A binder for this site on a Streptomyces HAD hydrolase-like protein had to cover a chemically mixed surface. Aromatic rings and prolines lay among arginines, aspartates and other polar groups, so burying the greasy parts risked leaving charges and hydrogen-bonding groups without partners.

Target sequence: MRHLLDSAECVVLGFDGPVCRLFVRHPAQDVAARLRALLPDSGRQPPPGDVEPDHPLAVLRAALDGPSDEGLARRVGDLLAAEELAAAATAWPTPYADQLIRTLHATGRRLAIVSDHAPEAVERYLRGRGLETLFEGNVHGRDAAHPLPLPDPDVLRRALTSTGSPPEAALFVGDSARGLAAARAAGVTFLAYARDEQRGSRLAAAGAEHVVPSLLELVDALHAPRVG

The starting design, a 79-residue minibinder with two helices: KRPDIDRMLRFIILMQASLIQDLQELAEFMAEVDDDGDSGDDKKDEHAEFIAEKKEVIRHDKKLLIKMLKRFLKERKRR

Backbone model:
Amino acid sequence: MRHLLDSAECVVLGFDGPVCRLFVRHPAQDVAARLRALLPDSGRQPPPGDVEPDHPLAVLRAALDGPSDEGLARRVGDLLAAEELAAAATAWPTPYADQLIRTLHATGRRLAIVSDHAPEAVERYLRGRGLETLFEGNVHGRDAAHPLPLPDPDVLRRALTSTGSPPEAALFVGDSARGLAAARAAGVTFLAYARDEQRGSRLAAAGAEHVVPSLLELVDALHAPRVG
Amino acid sequence: KRPDIDRMLRFIILMQASLIQDLQELAEFMAEVDDDGDSGDDKKDEHAEFIAEKKEVIRHDKKLLIKMLKRFLKERKRR
């Protein structure tokens, strides 16, 4: 653990998972149902195999991949952004995430957040926790100019650019196989956060070399009494 | 390298602020659970899980704060 952190001048955090549980008190399946209600065929299905079936991002992806109706995809995206902003108010912090963020910043590391969610929701969450200034505006998410979600490395590359960080000096803490794929494409070391054994096994099977069940391992490594 | 005393103090202050926020959030969440007391069994299990997680984080943060304070006092004496 300490070897990965010693090499990391920049730490990039995925939002939903490593920082918070965004939809825990604003159920993602209810959001997905409200988004589906905008679709002409209320039975539209997300693409198989890469997202949870009842996840709001899967509904947005289906709207983007469906018939060419830019107005429909825009309306779905706008509603989803509003739902994400509301969800940020009731998001539950990931255990030790706030402490990890403060500790990383106090050690002089550059910080960024990357997310498939609207950056306004991320910023609202961070503001409510008194963490926003520690990121110095390095919050990157879904927008109209950059619509490509993970596993596309775009959002991660934007974080590297905004922090002035080369890929080899960055560590991406994420919780998904899509995040792992984006990190590989960008040449960034990936640390998988997996809060249970089942998620950890899936990420290891997907090729994650570094998997932790708790962010406490990072916090403890940063506070280790031996210097140098 | 010797620890920077000012950096250690700043770190202690930030940890204290974090601990206070965690305690306030636990109290507010427990009040919300009482208001929603007629929720189903699945919601009760989720609420208990969140409370237990928060209490564990608070316990660890208290231990870390004490450790940081002891280290700070030791380093202040050496100066």
């Amino acid at each position: 653990m300490r070897h990965l952190l010693d090499s990391a001048e920049c730490v990039v955090l995925g939002f939903d998972g490593p920082v918070c549980r965004l939809f825990v008190r604003h159920p993602a399946q209810d959001v997905a149902a409200r988004l589906r209600a905008l679709l002409p065929d209320s039975g539209r299905q997300p693409p198989p195999g890469d997202v949870e079936p009842d996840h709001p991002l899967a509904v947005l992806r289906a709207a983007l991949d469906g018939p060419s109706d830019e107005g429909l995809a825009r309306r779905v995206g706008d509603l989803l952004a509003a739902e994400e902003l509301a969800a940020a108010a009731t998001a539950w912090p990931t255990p030790y995430a706030d402490q990890l963020i403060r500790t990383l910043h106090a050690t002089g590391r550059r910080l960024a957040i990357v997310s498939d969610h609207a950056p306004e929701a991320v910023e609202r969450y961070l503001r409510g926790r008194g963490l926003e200034t520690l990121f110095e505006g390095n919050v990157h998410g879904r927008d109209a100019a950059h619509p490509l979600p993970l596993p596309d490395p775009d959002v991660l590359r934007r974080a590297l650019t905004s922090t002035g960080s080369p890929p080899e000096a960055a560590l991406f803490v994420g919780d998904s196989a899509r995040g792992l794929a984006a990190a590989r494409a960008a040449g960034v070391t990936f640390l998988a956060y997996a809060r249970d054994e089942q998620r950890g096994s899936r990420l290891a099977a997907a090729g994650a070399e570094h998997v932790v069940p708790s962010l406490l391992e990072l916090v403890d490594a940063l506070h280790a009494p031996r210097v140098g | 390298k010797r620890p920077d005393i000012d950096r250690m103090l700043r770190f202690i202050i930030l940890m204290q602020a974090s601990l206070i926020q965690d305690l306030q959030e636990l109290a507010e969440f427990m009040a919300e659970v009482d208001d929603d007391g007629d929720s189903g069994d699945d919601k009760k299990d989720e609420h208990a899980e969140f409370i237990a997680e928060k209490k564990e984080v608070i316990r660890h943060d208290k231990k870390l704060l004490i450790k940081m304070l002891k280290r700070f006092l030791k380093e202040r004496k050496r100066r």

All structures and outcomes described here were computed, and none was measured. Each variant was made from the working design, the best so far, and compared with it.

The first variant put methionine in place of Ser18, which sat in the binder's first helix and only grazed the target's Arg102. The edit was predicted to improve binding and was kept. Met18 lay against the target's Asp98, Gln99 and Arg102, probably because its long, flexible side chain could reach the carbon-rich stems of these polar residues.

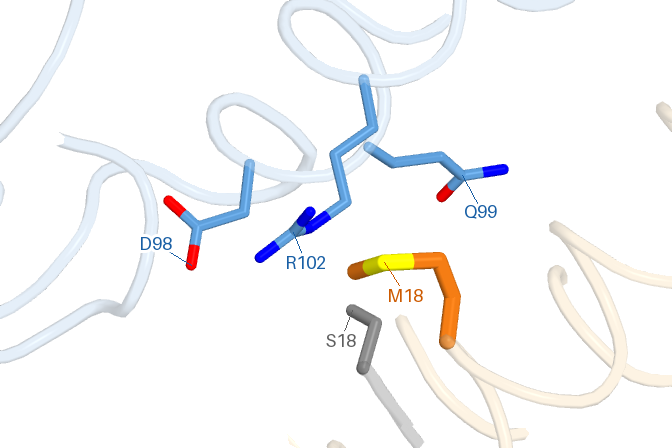
Methionine in place of Ser18 beside the target's Asp98, Gln99 and Arg102, with the old side chain gray, the new one orange and target residues blue. Each close-up shows one of several predicted models, with close polar atoms joined by dashes; some don't hold up in repeat predictions, and the text doesn't count them.

Next came aspartate in place of Glu46 and alanine in place of Asp61, both in the second helix, where the old residues brushed the target's Val24 and Gln99, respectively. Predicted binding was about the same, and the working design stood. Asp46 skimmed the target's Trp92 and Ala61 made no stable contact, suggesting that neither original acid contributed much.

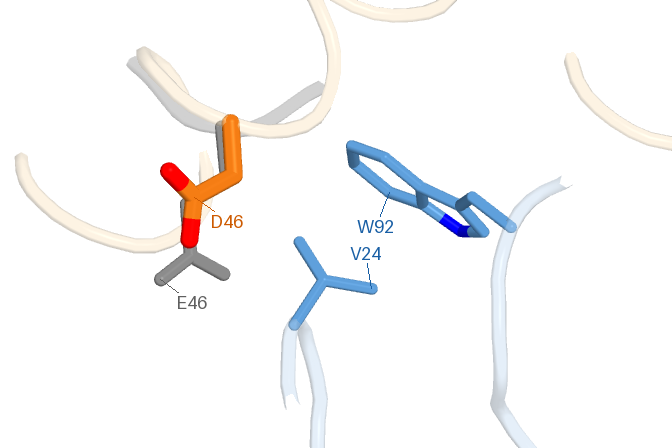
Aspartate in place of Glu46, with the target's Val24 and Trp92.

Alanine was then tried in place of Pro3, a loop residue with no lasting hold on the target. This left predicted binding essentially unchanged and was not adopted. Ala3 likewise stayed clear of the interface.

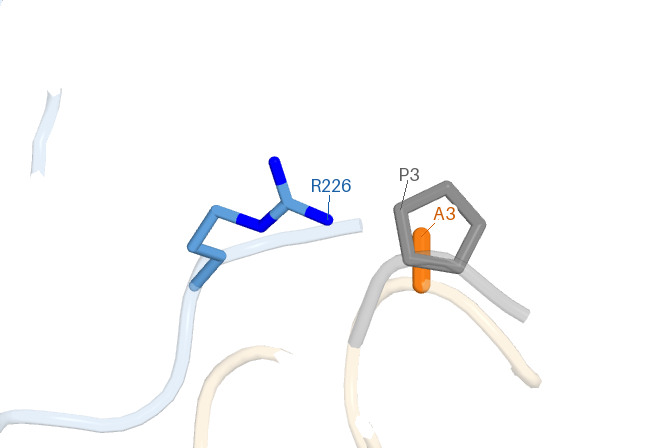
Alanine in place of Pro3, with the target's Arg226.

Another variant combined histidine in place of Met18, which lay on the target's Asp98, Gln99 and Arg102, with arginine in place of His60, which rested on its Tyr96 and Leu216. The pair was predicted to impair binding and was dropped. His18 lost Asp98, whereas Arg60 kept the same neighbors. A rigid polar ring may have fitted less well than methionine, but the edits were not separated.

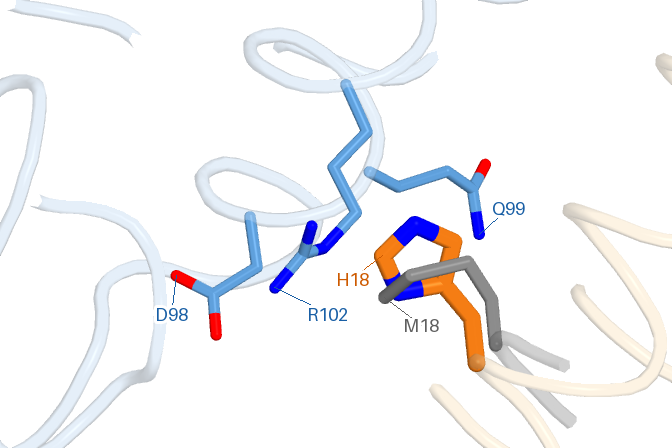
Histidine in place of Met18, with the target's Asp98, Gln99 and Arg102.

Leucine in place of Arg7 accompanied glutamine in place of Leu14. In the first helix, Arg7 had lightly touched the target's Thr107 and Leu222, and Leu14 had packed against its Arg102 and Thr103. Predicted binding was impaired, so neither was taken forward. Leu7 grazed the target's Ala106, and Gln14 retained only Arg102, perhaps because an amide covered this patch less well than a hydrocarbon.

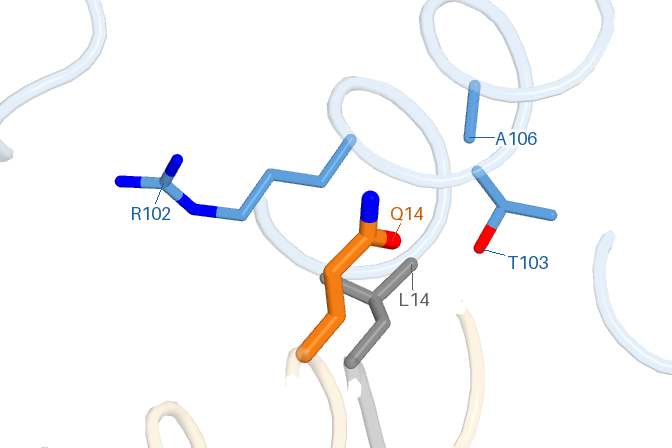
Glutamine in place of Leu14, with the target's Arg102, Thr103 and Ala106.

In the second helix, leucine went in place of Glu56, which just reached the target's Tyr96. This edit was predicted to impair binding and was discarded. Leu56 touched Tyr96 just as faintly, so the contacts offered no explanation. An exposed position may simply have suited a charged residue.

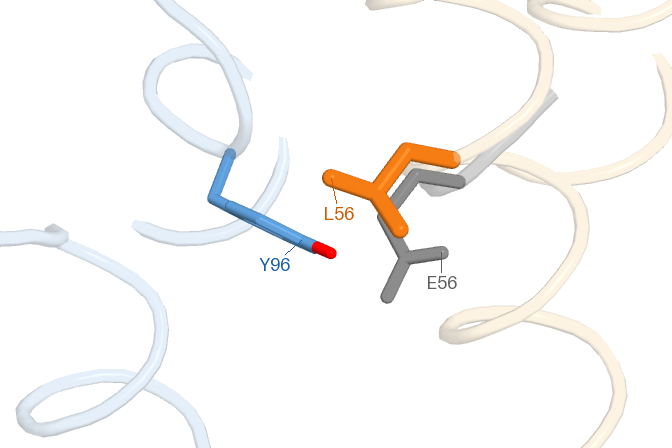
Leucine in place of Glu56, with the target's Tyr96.

Aspartate in place of Arg7 was paired with isoleucine in place of Glu56, replacing residues in marginal contact with the target's Thr107 and Leu222, and with its Tyr96, respectively. The prediction was for impaired binding, and the variant was set aside. Asp7 had no steady partner and Ile56 still only brushed Tyr96. This fitted a preference for a polar residue at position 56, although the charge reversal at position 7 could also have mattered.

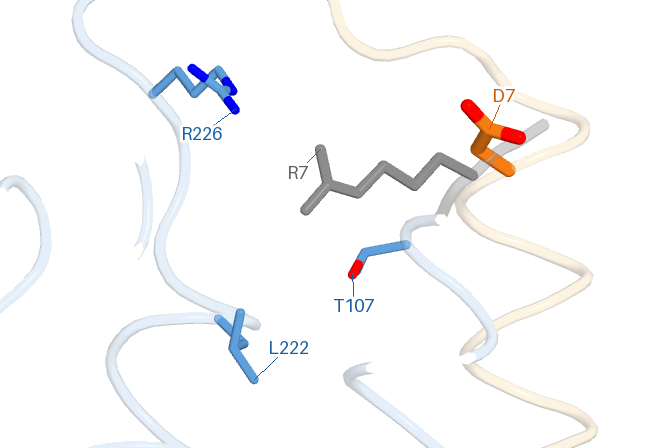
Aspartate in place of Arg7, with the target's Thr107, Leu222 and Arg226.

Leucine in place of Arg7 was tried again, now with asparagine in place of Asp61. The old residues had only skimmed the target, Arg7 at Thr107 and Leu222 and Asp61 at Gln99. Together the edits were predicted to improve binding, and both entered the working design. Leu7 grazed Ala106, while Asn61 formed a hydrogen bond with Gln99. An amide can donate as well as accept such bonds, a plausible advantage, though neither edit was tested alone. The contrast with the earlier Leu7 variant suggested that the accompanying edit mattered.

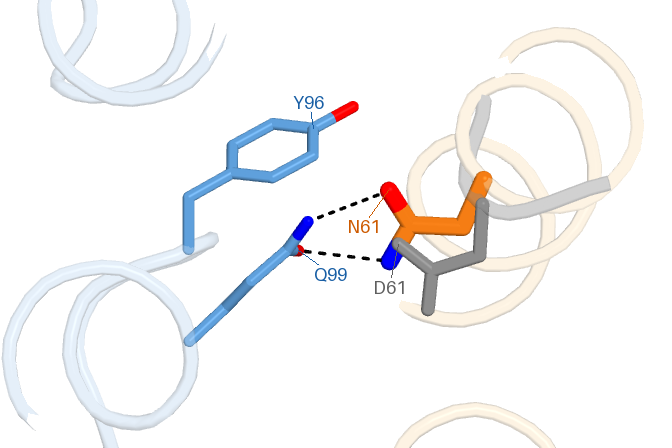
Asparagine in place of Asp61, with the target's Tyr96 and Gln99.

The following variant had proline in place of Phe11, which covered the target's Thr103, Ala106, Thr107 and His223, and tyrosine in place of Lys54, which sat near the like charge of its Arg129. A large impairment of binding was predicted, and the variant was rejected. Tyr54 packed against the target's Trp92, Pro93 and Pro95, but Pro11 made no stable contact, and the binder's Met68 and Arg71 lost their packing on the target's His223 and Pro225. Removing a large ring and putting proline within a helix was the likelier cause, though this was not isolated.

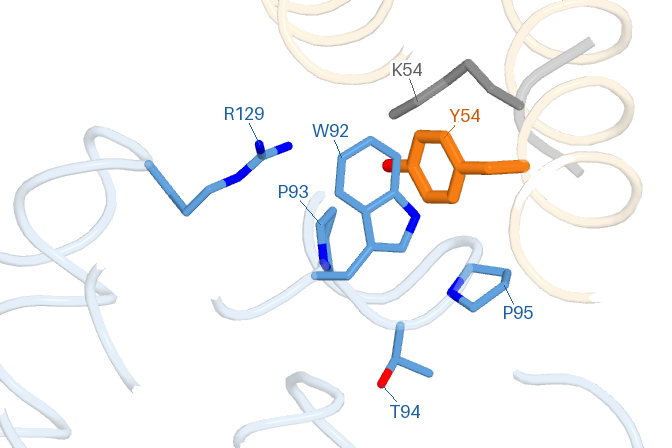
Tyrosine in place of Lys54, with the target's Trp92, Pro93, Thr94, Pro95 and Arg129.

Leucine in place of Phe29, which rested on the target's Trp92, came with glutamine in place of Val57, which lay on its Pro95 and Tyr96. Binding was predicted to improve, and both were carried forward. Leu29 still met Trp92, and Gln57 preserved valine's contacts while adding a hydrogen bond to the backbone of Tyr96. Satisfying a backbone group without sacrificing packing may have helped, but the credit could not be divided.

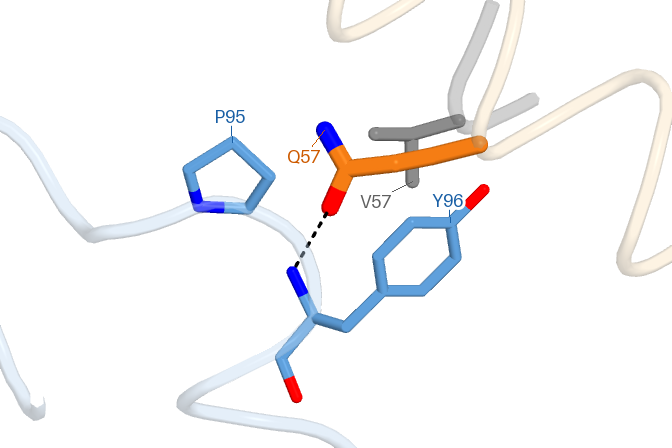
Glutamine in place of Val57, with the target's Pro95 and Tyr96.

At the binder's amino terminus, serine was put in place of Lys1, which barely reached the target's Gly228. No real change in binding was predicted, and lysine stayed. Ser1 made the same faint contact, as might be expected of a loose chain end.

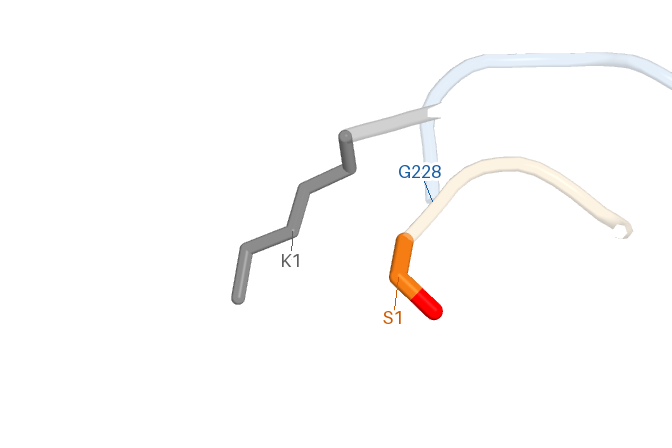
Serine in place of Lys1, with the target's Gly228 and the old binder laid onto the new pose.

Valine in place of Glu32, which formed a salt bridge with the target's Arg25, was combined with tyrosine in place of Glu46, by now resting on its Val24. Predicted binding held about level, so the working design was retained. Val32 lost contact, Tyr46 spanned Val24 and Arg25, and the binder's Glu49 paired with the target's Arg21. Either the lost bridge mattered little or the gains offset it.

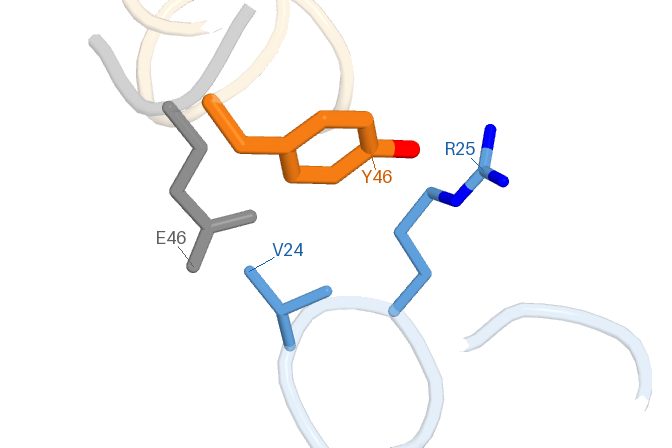
Tyrosine in place of Glu46, with the target's Val24 and Arg25.

Phenylalanine then went in place of Leu14 and arginine in place of Met68, residues that lay against the target's Arg102 and His223, respectively. The combination was predicted to impair binding and was not kept. Yet Phe14 spread over the target's Arg102, Thr103 and Ala106, and Arg68 hydrogen-bonded to His223, including its backbone. The contacts did not explain the result.

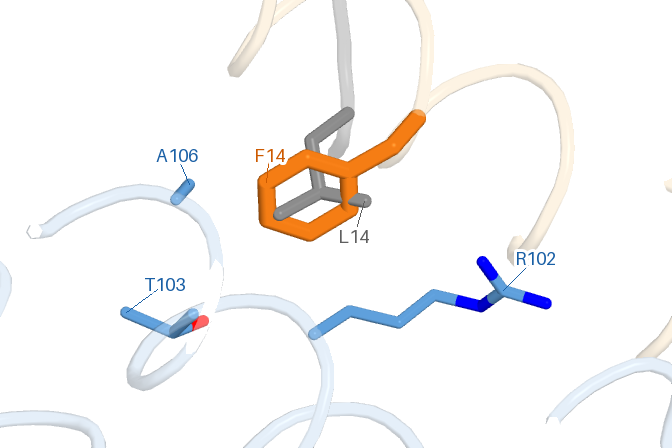
Phenylalanine in place of Leu14, with the target's Arg102, Thr103 and Ala106.

Tyrosines were introduced in place of Phe50 and Glu53 in the second helix. Phe50 had nestled among the target's Arg21, Val24, Arg25 and Trp92, while Glu53 formed a salt bridge with Arg21 and touched its Pro95. With binding predicted to be impaired, both were dropped. Tyr50 contacted only the target's Trp92 and Pro93. Tyr53 lacked the salt bridge and bonded to the Tyr96 backbone, which the binder's Gln57 no longer did. Losing hold of the Arg21 region was a plausible cause.

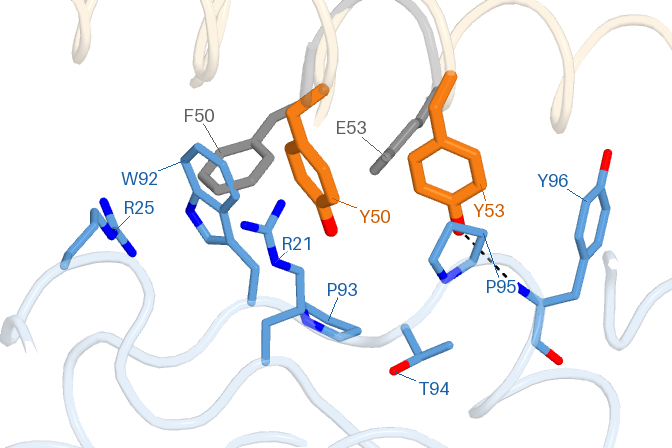
Tyrosines in place of Phe50 and Glu53, with the target's Arg21, Arg25, Trp92, Pro93, Thr94, Pro95 and Tyr96.

Tryptophan in place of Leu29, which packed against the target's Trp92, was tested with tyrosine in place of Arg71, which bonded to the backbone of its His223 and lay on its Pro225. These edits were predicted to impair binding and were discarded. Trp29 added contact with the target's Arg25, Tyr71 shifted to its Arg226, Val227 and Gly228, and the binder's Phe50 lost Val24. New contacts with a probably mobile tail may have been a poor exchange for those lost.

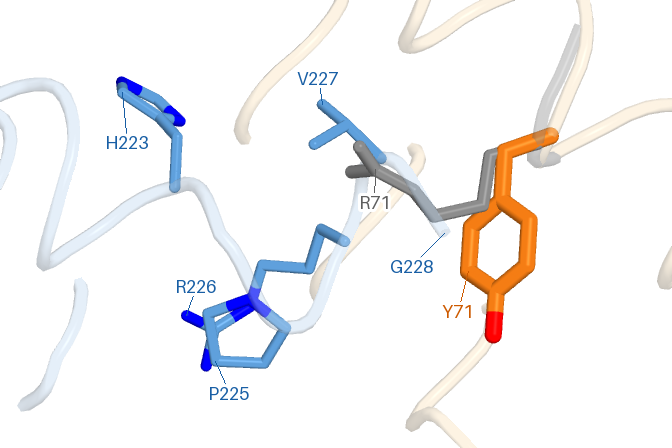
Tyrosine in place of Arg71, with the target's His223, Pro225, Arg226, Val227 and Gly228.

Asparagine in place of Glu25, the salt-bridge partner of the target's Arg129, was joined by isoleucine in place of Phe50, the ring among its Arg21, Val24, Arg25 and Trp92. Binding was predicted to be greatly impaired, and the variant was rejected. Asn25 barely reached Arg129, Ile50 kept only Trp92, and the binder's Gln57 lost its backbone hydrogen bond. Both the missing charge pair and the reduced packing could have contributed.

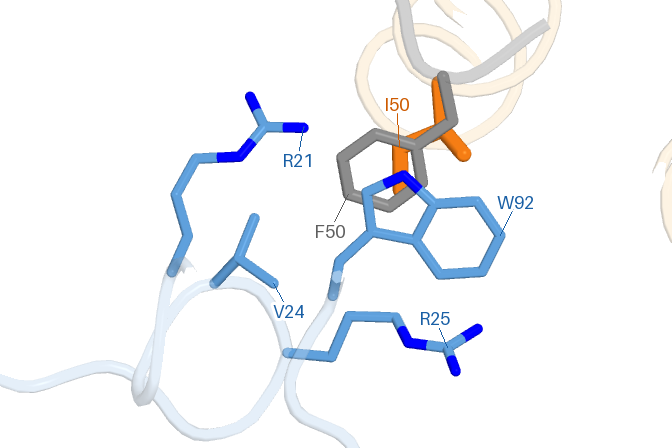
Isoleucine in place of Phe50, with the target's Arg21, Val24, Arg25 and Trp92.

The best design overall carried Leu7, Met18, Leu29, Gln57 and Asn61. Its modelled interface was confident, and it was predicted to improve binding greatly over the start.

Final sequence: KRPDIDLMLRFIILMQAMLIQDLQELAELMAEVDDDGDSGDDKKDEHAEFIAEKKEQIRHNKKLLIKMLKRFLKERKRR

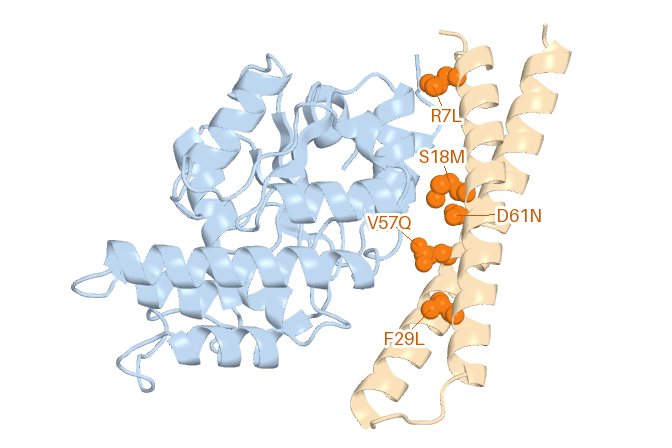
The whole final complex, with the target pale blue, the binder pale orange and side chains that differ from the start as orange spheres.

The predictions favored a binder with phenylalanine at position 11, over the target's Thr103, Ala106, Thr107 and His223, and at position 50, among its Arg21, Val24, Arg25 and Trp92. They favored flexible or moderately sized nonpolar side chains elsewhere: Met18 on the target's Asp98 and Gln99, the only gain traced to a single edit, along with Leu14 on its Arg102, Leu29 on Trp92, and Leu64 and Met68 on His223. The preferred polar pairings joined the binder's Gln57 to the Tyr96 backbone, Asn61 to Gln99, His60 to Asp220, Arg71 to the His223 backbone, and Glu25 and Glu53 to Arg129 and Arg21. Most of these preferences rested on paired edits or modelled contacts alone. The predictions argued against proline at position 11, replacing Phe50, greasy residues at position 56, and adding bulky rings merely to touch more of the target.